The target was a bacterial SGNH hydrolase-type esterase domain-containing protein.

Target sequence: MTLKIKSGQTVLFIGDSITDCGRRAAERPLGNGYAKLFHDLLTVREPEKKVNIINKGIGGDTVIGLQRRWTDDVLFHKPDWLSIKIGINDLHMTLRQNADPIPPELFREAYNDILSRTKSALPKCEILLIEPFYISLEKNAHSFRKSVLDLLPEYIAVIREMNRKYKTRLLKTHEMFQKLLKYHDADTFCPEPVHPYLSGHLAIAEAVYSALSK

Starting minibinder sequence: MRRRRRRVKVRVRFYDEDGEKVAEEEHDLTEKDYRKFLELYEEGLAQSVSYLIGFPVFDAVSVEAEVLSVS

Folding the sequences together gives this model.
Amino acid sequence: MTLKIKSGQTVLFIGDSITDCGRRAAERPLGNGYAKLFHDLLTVREPEKKVNIINKGIGGDTVIGLQRRWTDDVLFHKPDWLSIKIGINDLHMTLRQNADPIPPELFREAYNDILSRTKSALPKCEILLIEPFYISLEKNAHSFRKSVLDLLPEYIAVIREMNRKYKTRLLKTHEMFQKLLKYHDADTFCPEPVHPYLSGHLAIAEAVYSALSK
Amino acid sequence: MRRRRRRVKVRVRFYDEDGEKVAEEEHDLTEKDYRKFLELYEEGLAQSVSYLIGFPVFDAVSVEAEVLSVS
């Protein structure tokens, strides 16, 4: 499987803690998660390609946070390929009735804004949207984890709407993990449903590699 | 004593980059989840701890905890 990315091009990953993974601290510049694993896969599979990979993940971030920093962290870099993974924090803030909730309608408006601005400023940029995931099979209606699972489809639906509107690539990572959970317990992939171990990050990196090869 | 069903009650405090406490919660954890908590805590992964207990704290950079009871 061969990436569509060409030598000399720039790939930018933006998102939250799952993307950050220490890229701002001890694991500079790419973190120790799926963005780093993507780099390593590219290095060993297609060693002739010279690709710039930028990680702009920020732990705890939301689509509103992305919106606020979009010019400086994305458009300034003029990426040829842009990967966006956001939504799980927006959902959690809304579920907990945080002071700054981001319900699905606000999530849609802000997500649409950053995509519209990207298409206007960088019309040739290839965009990958990565859906939020929650690595849990919780069924107890009174549990917090079930509440997350029940709300997650509304945020996924917004991203699928954006995928159709802007004709982007899409990764259905929640479905990917739900399929893996048919064979392995959640503890194989994560200590809690949001932040994967290396095994879960590898699954994301392989999916990204595949999506950028089509 | 119920060996298979032992639970650990913890008090968890989250602090921001300025050292200010931004959240405090009490949670009952299974022994399995308490072991996961300790692993994340040892790694300094305050946000992941907050997601483990189902109480996300987005601006947390550190976490402190104490065991309140074991039942």
């Amino acid at each position: 499987m061969t990436l569509k990315i060409k030598s000399g091009q720039t790939v930018l990953f933006i998102g939250d803690s799952i993307t950050d993974c220490g890229r701002r601290a001890a694991e500079r510049p790419l973190g120790n998660g799926y963005a780093k694993l993507f780099h390593d896969l590219l290095t060993v599979r297609e060693p002739e390609k010279k690709v710039n990979i930028i990680n702009k993940g920020i732990g705890g971030d939301t689509v509103i946070g992305l919106q606020r920093r979009w010019t400086d962290d994305v458009l300034f870099h003029k990426p040829d390929w842009l990967s966006i993974k956001i939504g799980i924090n927006d959902l959690h803030m809304t579920l907990r009735q945080n002071a700054d909730p981001i319900p699905p309608e606000l999530f849609r408006e802000a997500y649409n804004d950053i995509l519209s601005r990207t298409k206007s400023a960088l019309p040739k940029c290839e965009i990958l949207l990565i859906e939020p995931f929650y690595i849990s099979l919780e069924k107890n209606a009174h549990s917090f984890r079930k509440s997350v699972l029940d709300l997650l489809p509304e945020y996924i639906a917004v991203i699928r709407e954006m995928n159709r509107k802007y004709k982007t690539r899409l990764l259905k990572t929640h479905e990917m993990f739900q399929k893996l959970l048919k064979y392995h317990d959640a503890d194989t992939f994560c200590p809690e449903p949001v932040h994967p171990y290396l095994s879960g990050h590898l699954a994301i990196a392989e999916a990204v590699y595949s999506a950028l090869s089509k | 004593m119920r060996r298979r069903r032992r639970r650990v009650k913890v008090r968890v405090r989250f602090y921001d980059e300025d050292g200010e406490k931004v959240a405090e919660e009490e949670h009952d954890l299974t022994e399995k989840d308490y072991r996961k908590f300790l692993e994340l805590y040892e790694e300094g992964l305050a946000q992941s701890v907050s997601y483990l207990i189902g109480f996300p704290v987005f601006d947390a950079v550190s976490v402190e905890a104490e065991v309140l009871s074991v039942s």

All structures and binding effects described here were predicted by computation, and none was measured.

With K32R, L45N and S48G introduced, the binder's predicted affinity for the target held about steady. In the binder's first helix, R32 kept the lysine's salt bridge to target D187 and added one to D185. In the second helix, G48 gave up the serine's hydrogen bond to target E192 and its packing against H195. Loop position 45 had no lasting contact either way. Gain and loss may have cancelled, and the starting design remained the parent.

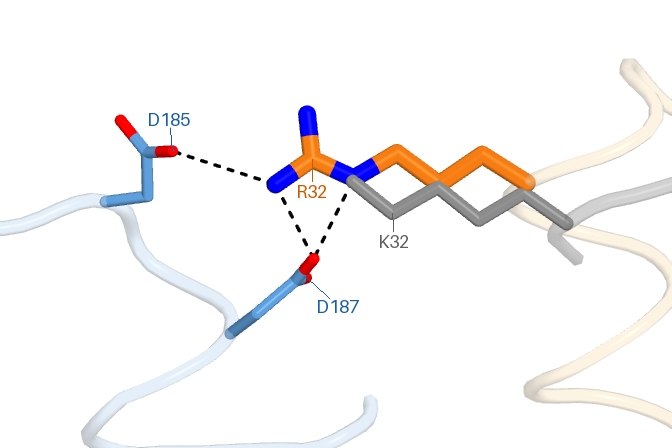
K32R beside target D185 and D187, with the old side chain in gray, the new one in orange and target residues in blue. Each close-up shows one of several predicted models, with close polar atoms joined by dashes; some don't hold up in repeat predictions, and the text doesn't count them.

The L52N, G54Y candidate looked like a step backward in predicted binding. In the parent, L52 of the second helix rested against target E192, while loop residue G54 only grazed target F144. The candidate could not be placed reliably on the target, so lost leucine packing and an oversized tyrosine were only possible explanations. Neither mutation was kept.

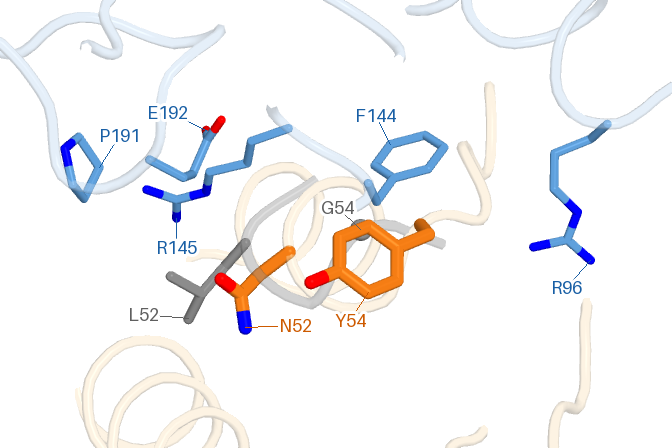
L52N and G54Y, shown with target F144, R145 and E192.

As for G54N and F58P, this candidate was predicted to bind far more tightly, and it became the parent. In the binder's loop, N54 packed against target F144 and R145 and hydrogen-bonded to R145, contacts glycine had lacked. F58 had covered target G60, N89, H92 and M93, whereas P58 retained only N89. Binder Q47 also gained a hydrogen bond to target S17. Asparagine may have anchored the loop while proline stiffened it, but their contributions were not separated.

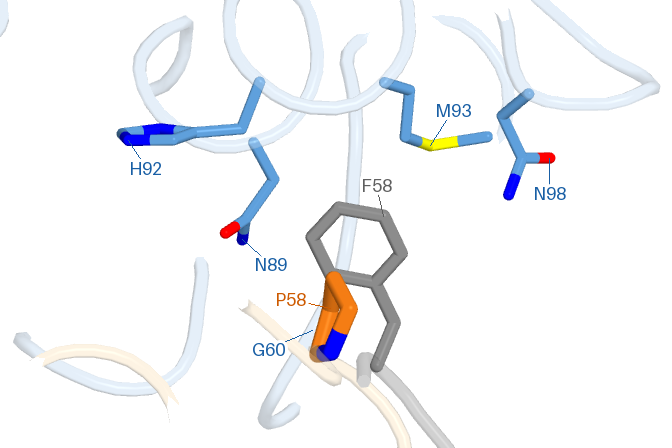
F58P, shown with target G60, N89, H92 and M93.

The binder was altered by K36R and Q47S, which left its modelled grip much as it was. In the first helix, R36 reproduced the lysine's salt bridge to target D187 and hydrogen bond to the P191 backbone, and added packing on P191. In the second helix, the shorter S47 lost the hydrogen bond to target S17 and merely brushed H195. The parent was retained.

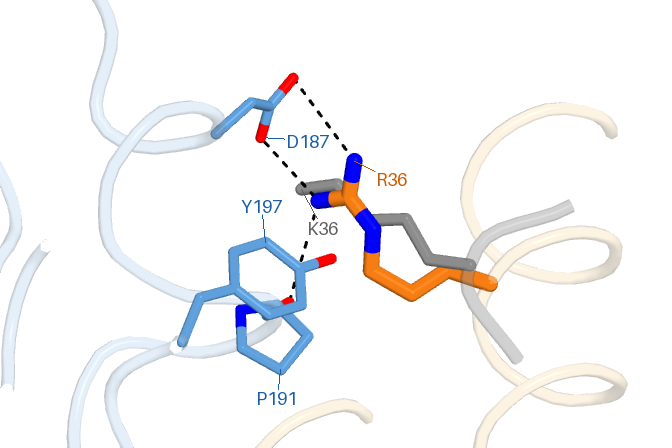
K36R, shown with target D187, P191 and Y197.

With H27A and Q47M introduced, predicted affinity rose, and both were carried forward. M47 exchanged the glutamine's hydrogen bond to target S17 for packing against S17, G59, G60 and H195, suggesting that a flexible, nonpolar side chain suited this patch. Position 27, on the binder's second strand, had no stable target contact before or after. Methionine was therefore the likelier cause, although it was not tested alone.

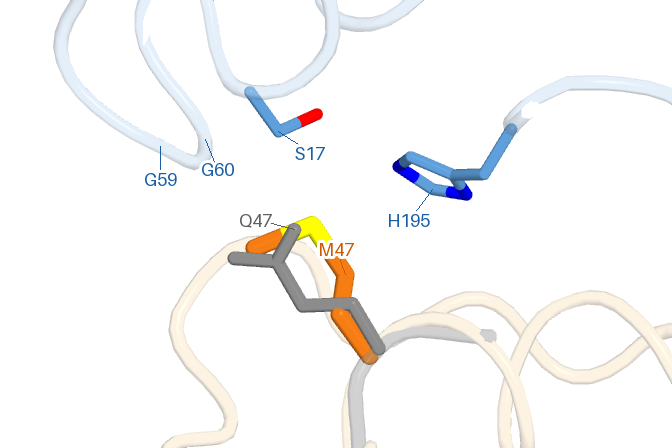
Q47M, shown with target S17, G59, G60 and H195.

The K9R, K36I, S62R candidate looked like a wash in the predictions and was set aside. Binder strand positions 9 and 62 did not engage the target. I36 still lay against target P191 but could form neither the salt bridge to D187 nor the backbone hydrogen bond, which suggested that those polar contacts were dispensable.

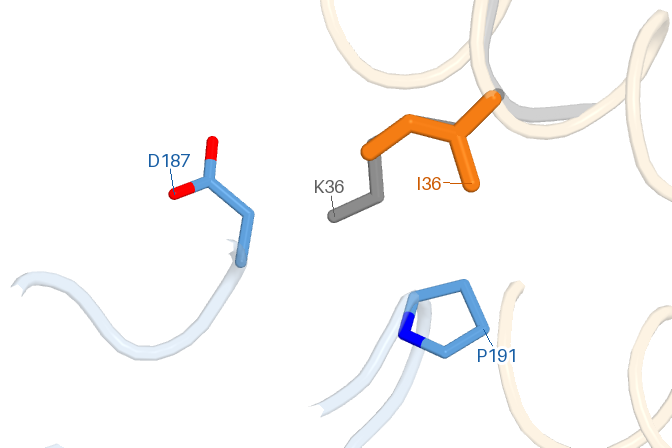
K36I, shown with target D187 and P191.

As for K32L, K36L and L40I, all in the first helix, the candidate was predicted to bind about as well as the parent, which stayed in place. Both salt bridges to target D187 disappeared. However, L36 packed against target D187 and P191, I40 preserved the contact with P191, and binder E39 gained packing and a hydrogen bond with target Y197. These contacts may have offset the lost charge pairs.

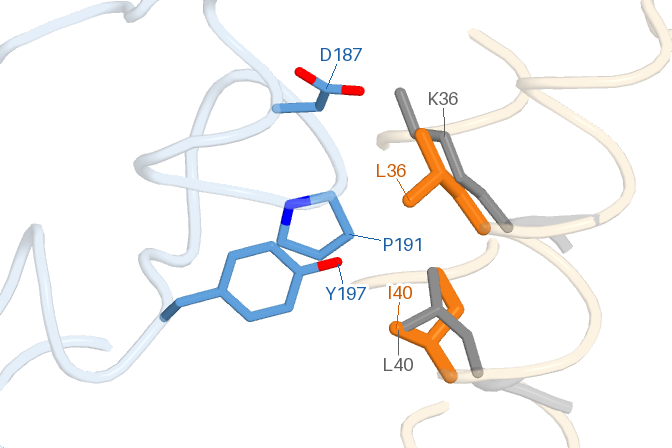
K36L and L40I, shown with target D187, P191 and Y197.

The binder was altered by L52Y and N54G, and its predicted grip loosened greatly. Y52 kept the leucine's backbone hydrogen bond to target R145 and its packing on E192, and also leaned on R145. G54, however, gave up the asparagine's hold on target F144 and R145. Binder K32, K36 and M47 lost contacts as well. This fitted an important role for N54, though the bulky tyrosine may have contributed. Both mutations were dropped.

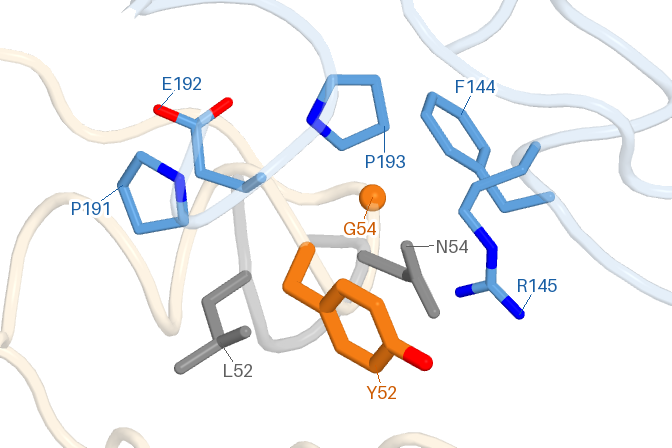
L52Y and N54G, shown with target F144, R145 and E192.

With K9R and E39R introduced, computed affinity was essentially unchanged, and the parent stood. Binder position 9 again made no lasting contact. Position 39, in the first helix, only skimmed target Y197 with either charge, which probably explained why the reversal mattered so little.

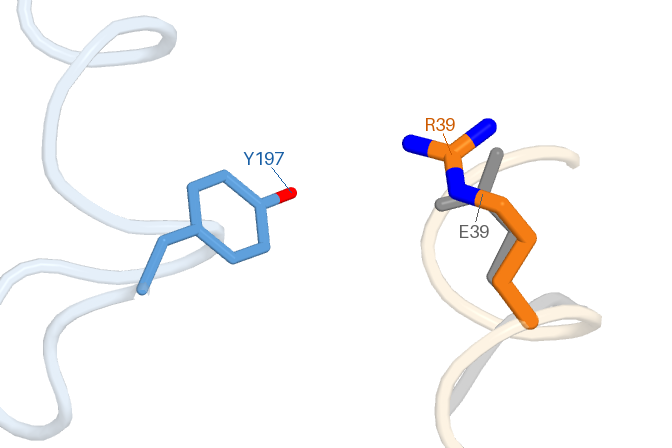
E39R, shown with target Y197.

The F37L, Y51I, S62R candidate looked like an improvement in predicted binding and became the parent. In the second helix, Y51 had hydrogen-bonded to target N89 and packed against H92, E192, V194 and H195. The smaller I51 kept only E192 and V194. Binder positions 37, in the first helix, and 62 had no persistent target contact. The contacts did not explain the gain, and no single mutation could be credited.

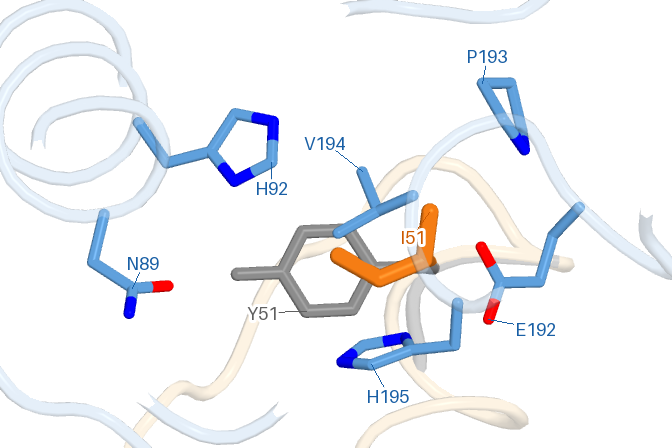
Y51I, shown with target N89, H92, E192, V194 and H195.

As for K32N, M47Y and N54W, this candidate was predicted to bind far more loosely and was discarded. N32 lost the salt bridge to target D187. Y47 left target G59 and formed hydrogen bonds to N89 and H92. W54 still touched target R145 but lost the hydrogen bond to it and the packing on F144, while binder L52 lost its hold on target R145 and E192. Disruption around binder positions 52 and 54 plausibly outweighed the tyrosine's new bonds.

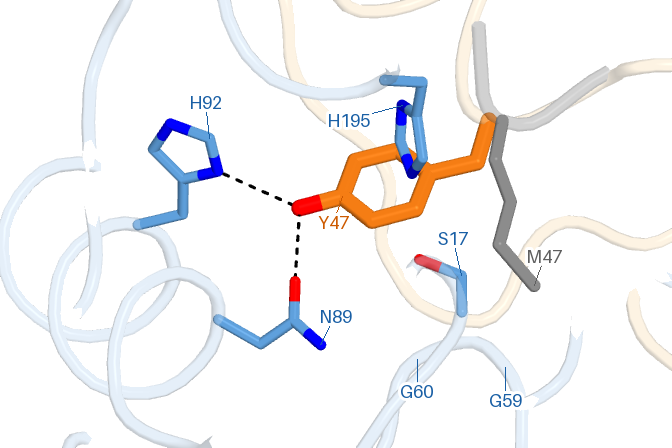
M47Y, shown with target G59, N89, H92 and H195.

The binder was altered by K36V, I51R and L52E, which sharply weakened its predicted grip. No dependable bound structure emerged, and the parent was kept. Its I51 and L52 had both presented nonpolar surface to target E192, with I51 also against V194. Burying charges there was probably costly, especially a glutamate beside E192. Valine was a weaker suspect, since binder position 36 had tolerated similar residues.

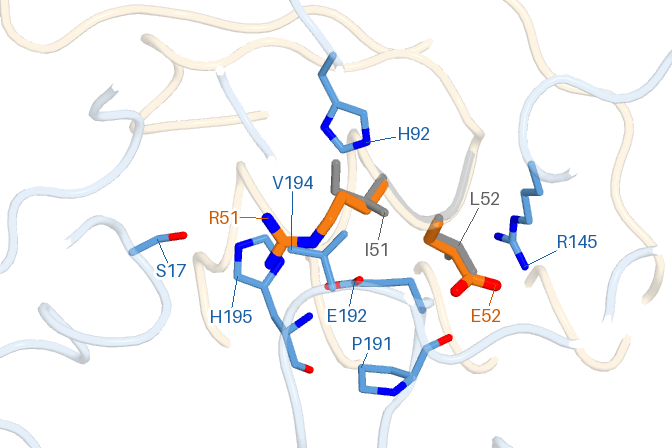
I51R and L52E laid onto the parent's pose, with target R145, E192 and V194.

With L52S and F55S introduced, predicted affinity fell steeply, and neither was adopted. In the parent, L52 lay against target E192 and loop residue F55 against target R96. Large nonpolar groups can cover the carbon-rich stems of such charged residues, which serine is too small to do. That explanation remained an inference, because the candidate's position on the target was uncertain.

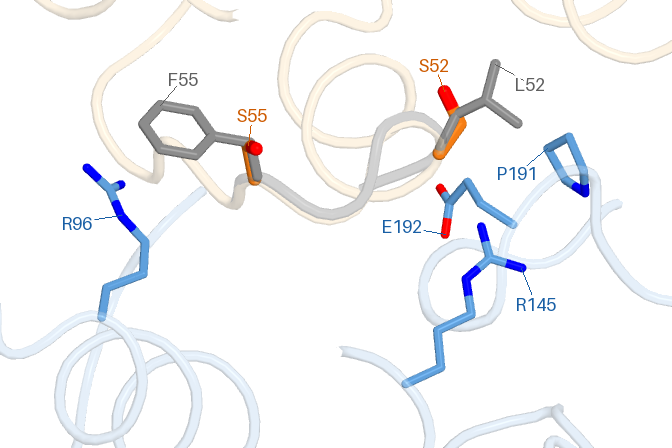
L52S and F55S laid onto the parent's pose, with target R96, R145 and E192.

The K36Y, L40Y, I51M candidate looked like a large step backward in the predictions and was not kept. Y36 traded the lysine's polar contacts for packing on target P191 and Y197. Y40 moved from target P191 to E192 and H195, and M51 reached additionally to target H92, Y134 and R145. The binder shifted, and its P56 lost a backbone hydrogen bond to target R96. The new side chains may have made their contacts at the expense of the overall fit.

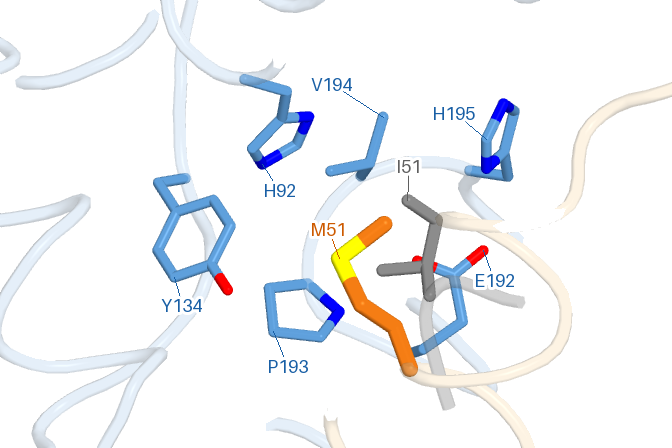
I51M, shown with target H92, Y134, E192 and V194.

As for K32R and L52K, the candidate was predicted to bind more loosely, so the parent remained. R32 preserved the salt bridge to target D187. K52 kept the leucine's contacts and hydrogen-bonded to the target's P191 backbone, but brought a positive charge close to R145. Binder K36 exchanged its bonds to target D187 and P191 for one to Y197. Repulsion from R145 was a plausible cause.

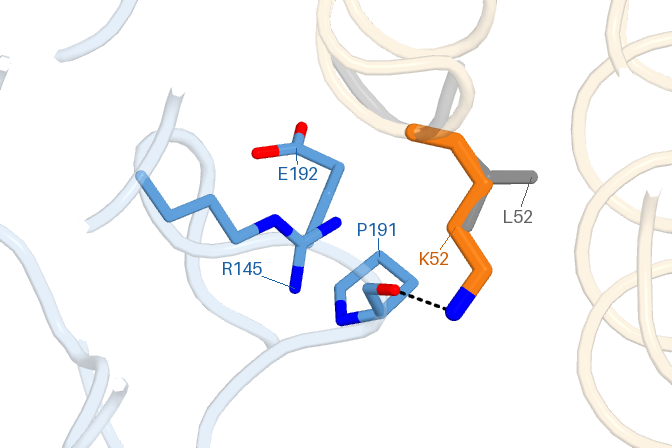
L52K, shown with target R145, P191 and E192.

The binder was altered by L40N, S48D and L52F, and its modelled grip became much weaker. No trustworthy placement was found, and the mutations were dropped. In the parent, S48 hydrogen-bonded to target E192, so aspartate would have set two negative charges together. N40 may also have sacrificed nonpolar packing on target P191, and F52 may have fitted against E192 less well than leucine.

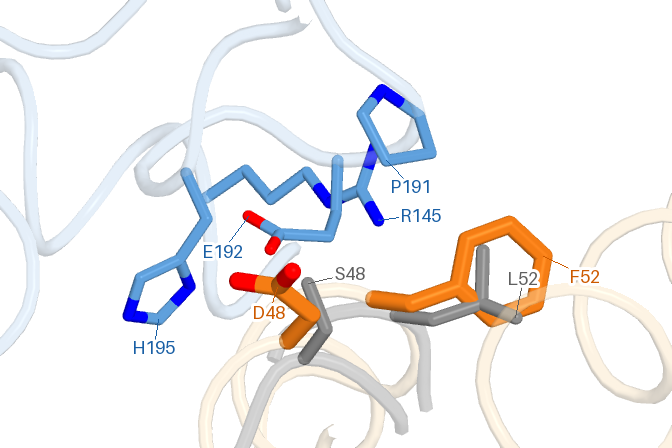
S48D and L52F laid onto the parent's pose, with target R145, P191, E192 and H195.

With I51W and L52W introduced, predicted affinity fell, and the parent was retained. W51 added target H92 and H195 to the isoleucine's contacts, while W52 left target E192 to pack on R145 and P193. The binder moved, gaining a salt bridge from its D33 to target R145 but bringing its E39 near the like-charged target D187. Binder K32, K36 and M47 all lost contacts. The paired rings seemed too large for the original seating.

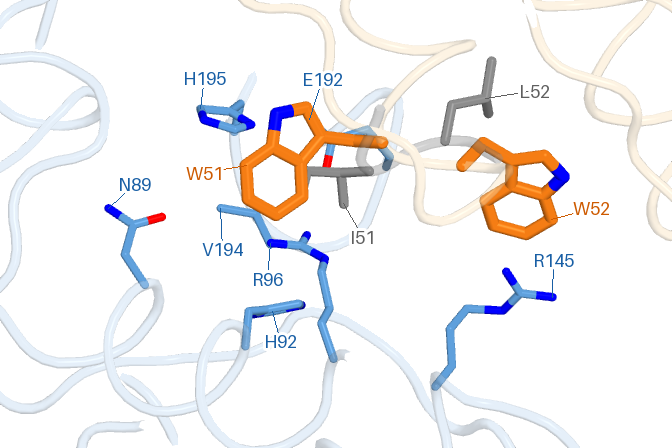
I51W and L52W, shown with target H92, R145, E192, V194 and H195.

The best design overall carried H27A, F37L, Q47M, Y51I, G54N, F58P and S62R. It was predicted to bind far better than the starting design, with a confidently modelled interface.

Final sequence: MRRRRRRVKVRVRFYDEDGEKVAEEEADLTEKDYRKLLELYEEGLAMSVSILINFPVPDAVRVEAEVLSVS

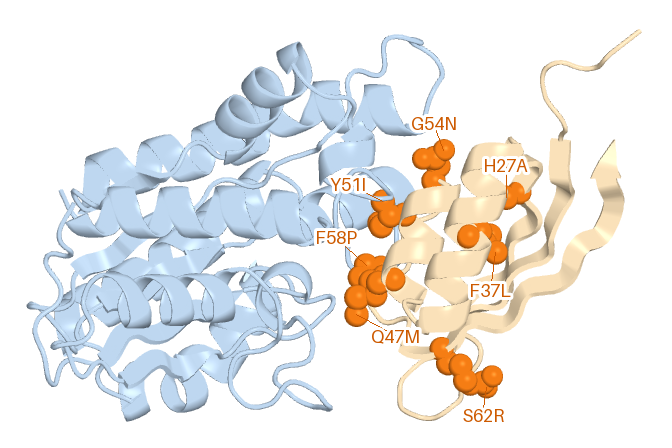
The whole final complex, with the target in pale blue, the binder in pale orange and side chains that differ from the start as orange spheres.

The predictions favored a binder loop with asparagine at 54 against target F144 and R145, and proline at 58 against target G60, N89 and M93. That pair brought the largest gain, and both candidates that replaced N54 fared far worse, though each carried other mutations. Between them, binder F55 and P56 held target R96.

In the second helix, the predictions favored moderately sized nonpolar residues: M47 at target G59, I51 at target E192 and V194, and L52 at target E192, with the small, polar S48 hydrogen-bonding to that same glutamate. Every candidate that replaced L52 lost predicted affinity, although none changed it alone. The first helix was more forgiving, accepting basic or aliphatic residues at 32 and 36 near target D187, and leucine or isoleucine at 40 against target P191.

The predictions disfavored combinations that put charges at binder positions 48, 51 or 52, shrank 52 and 55 to serine, or introduced large aromatic rings at 36, 40, 52 or 54. Extra contacts did not improve predicted binding when the binder had to shift to make them.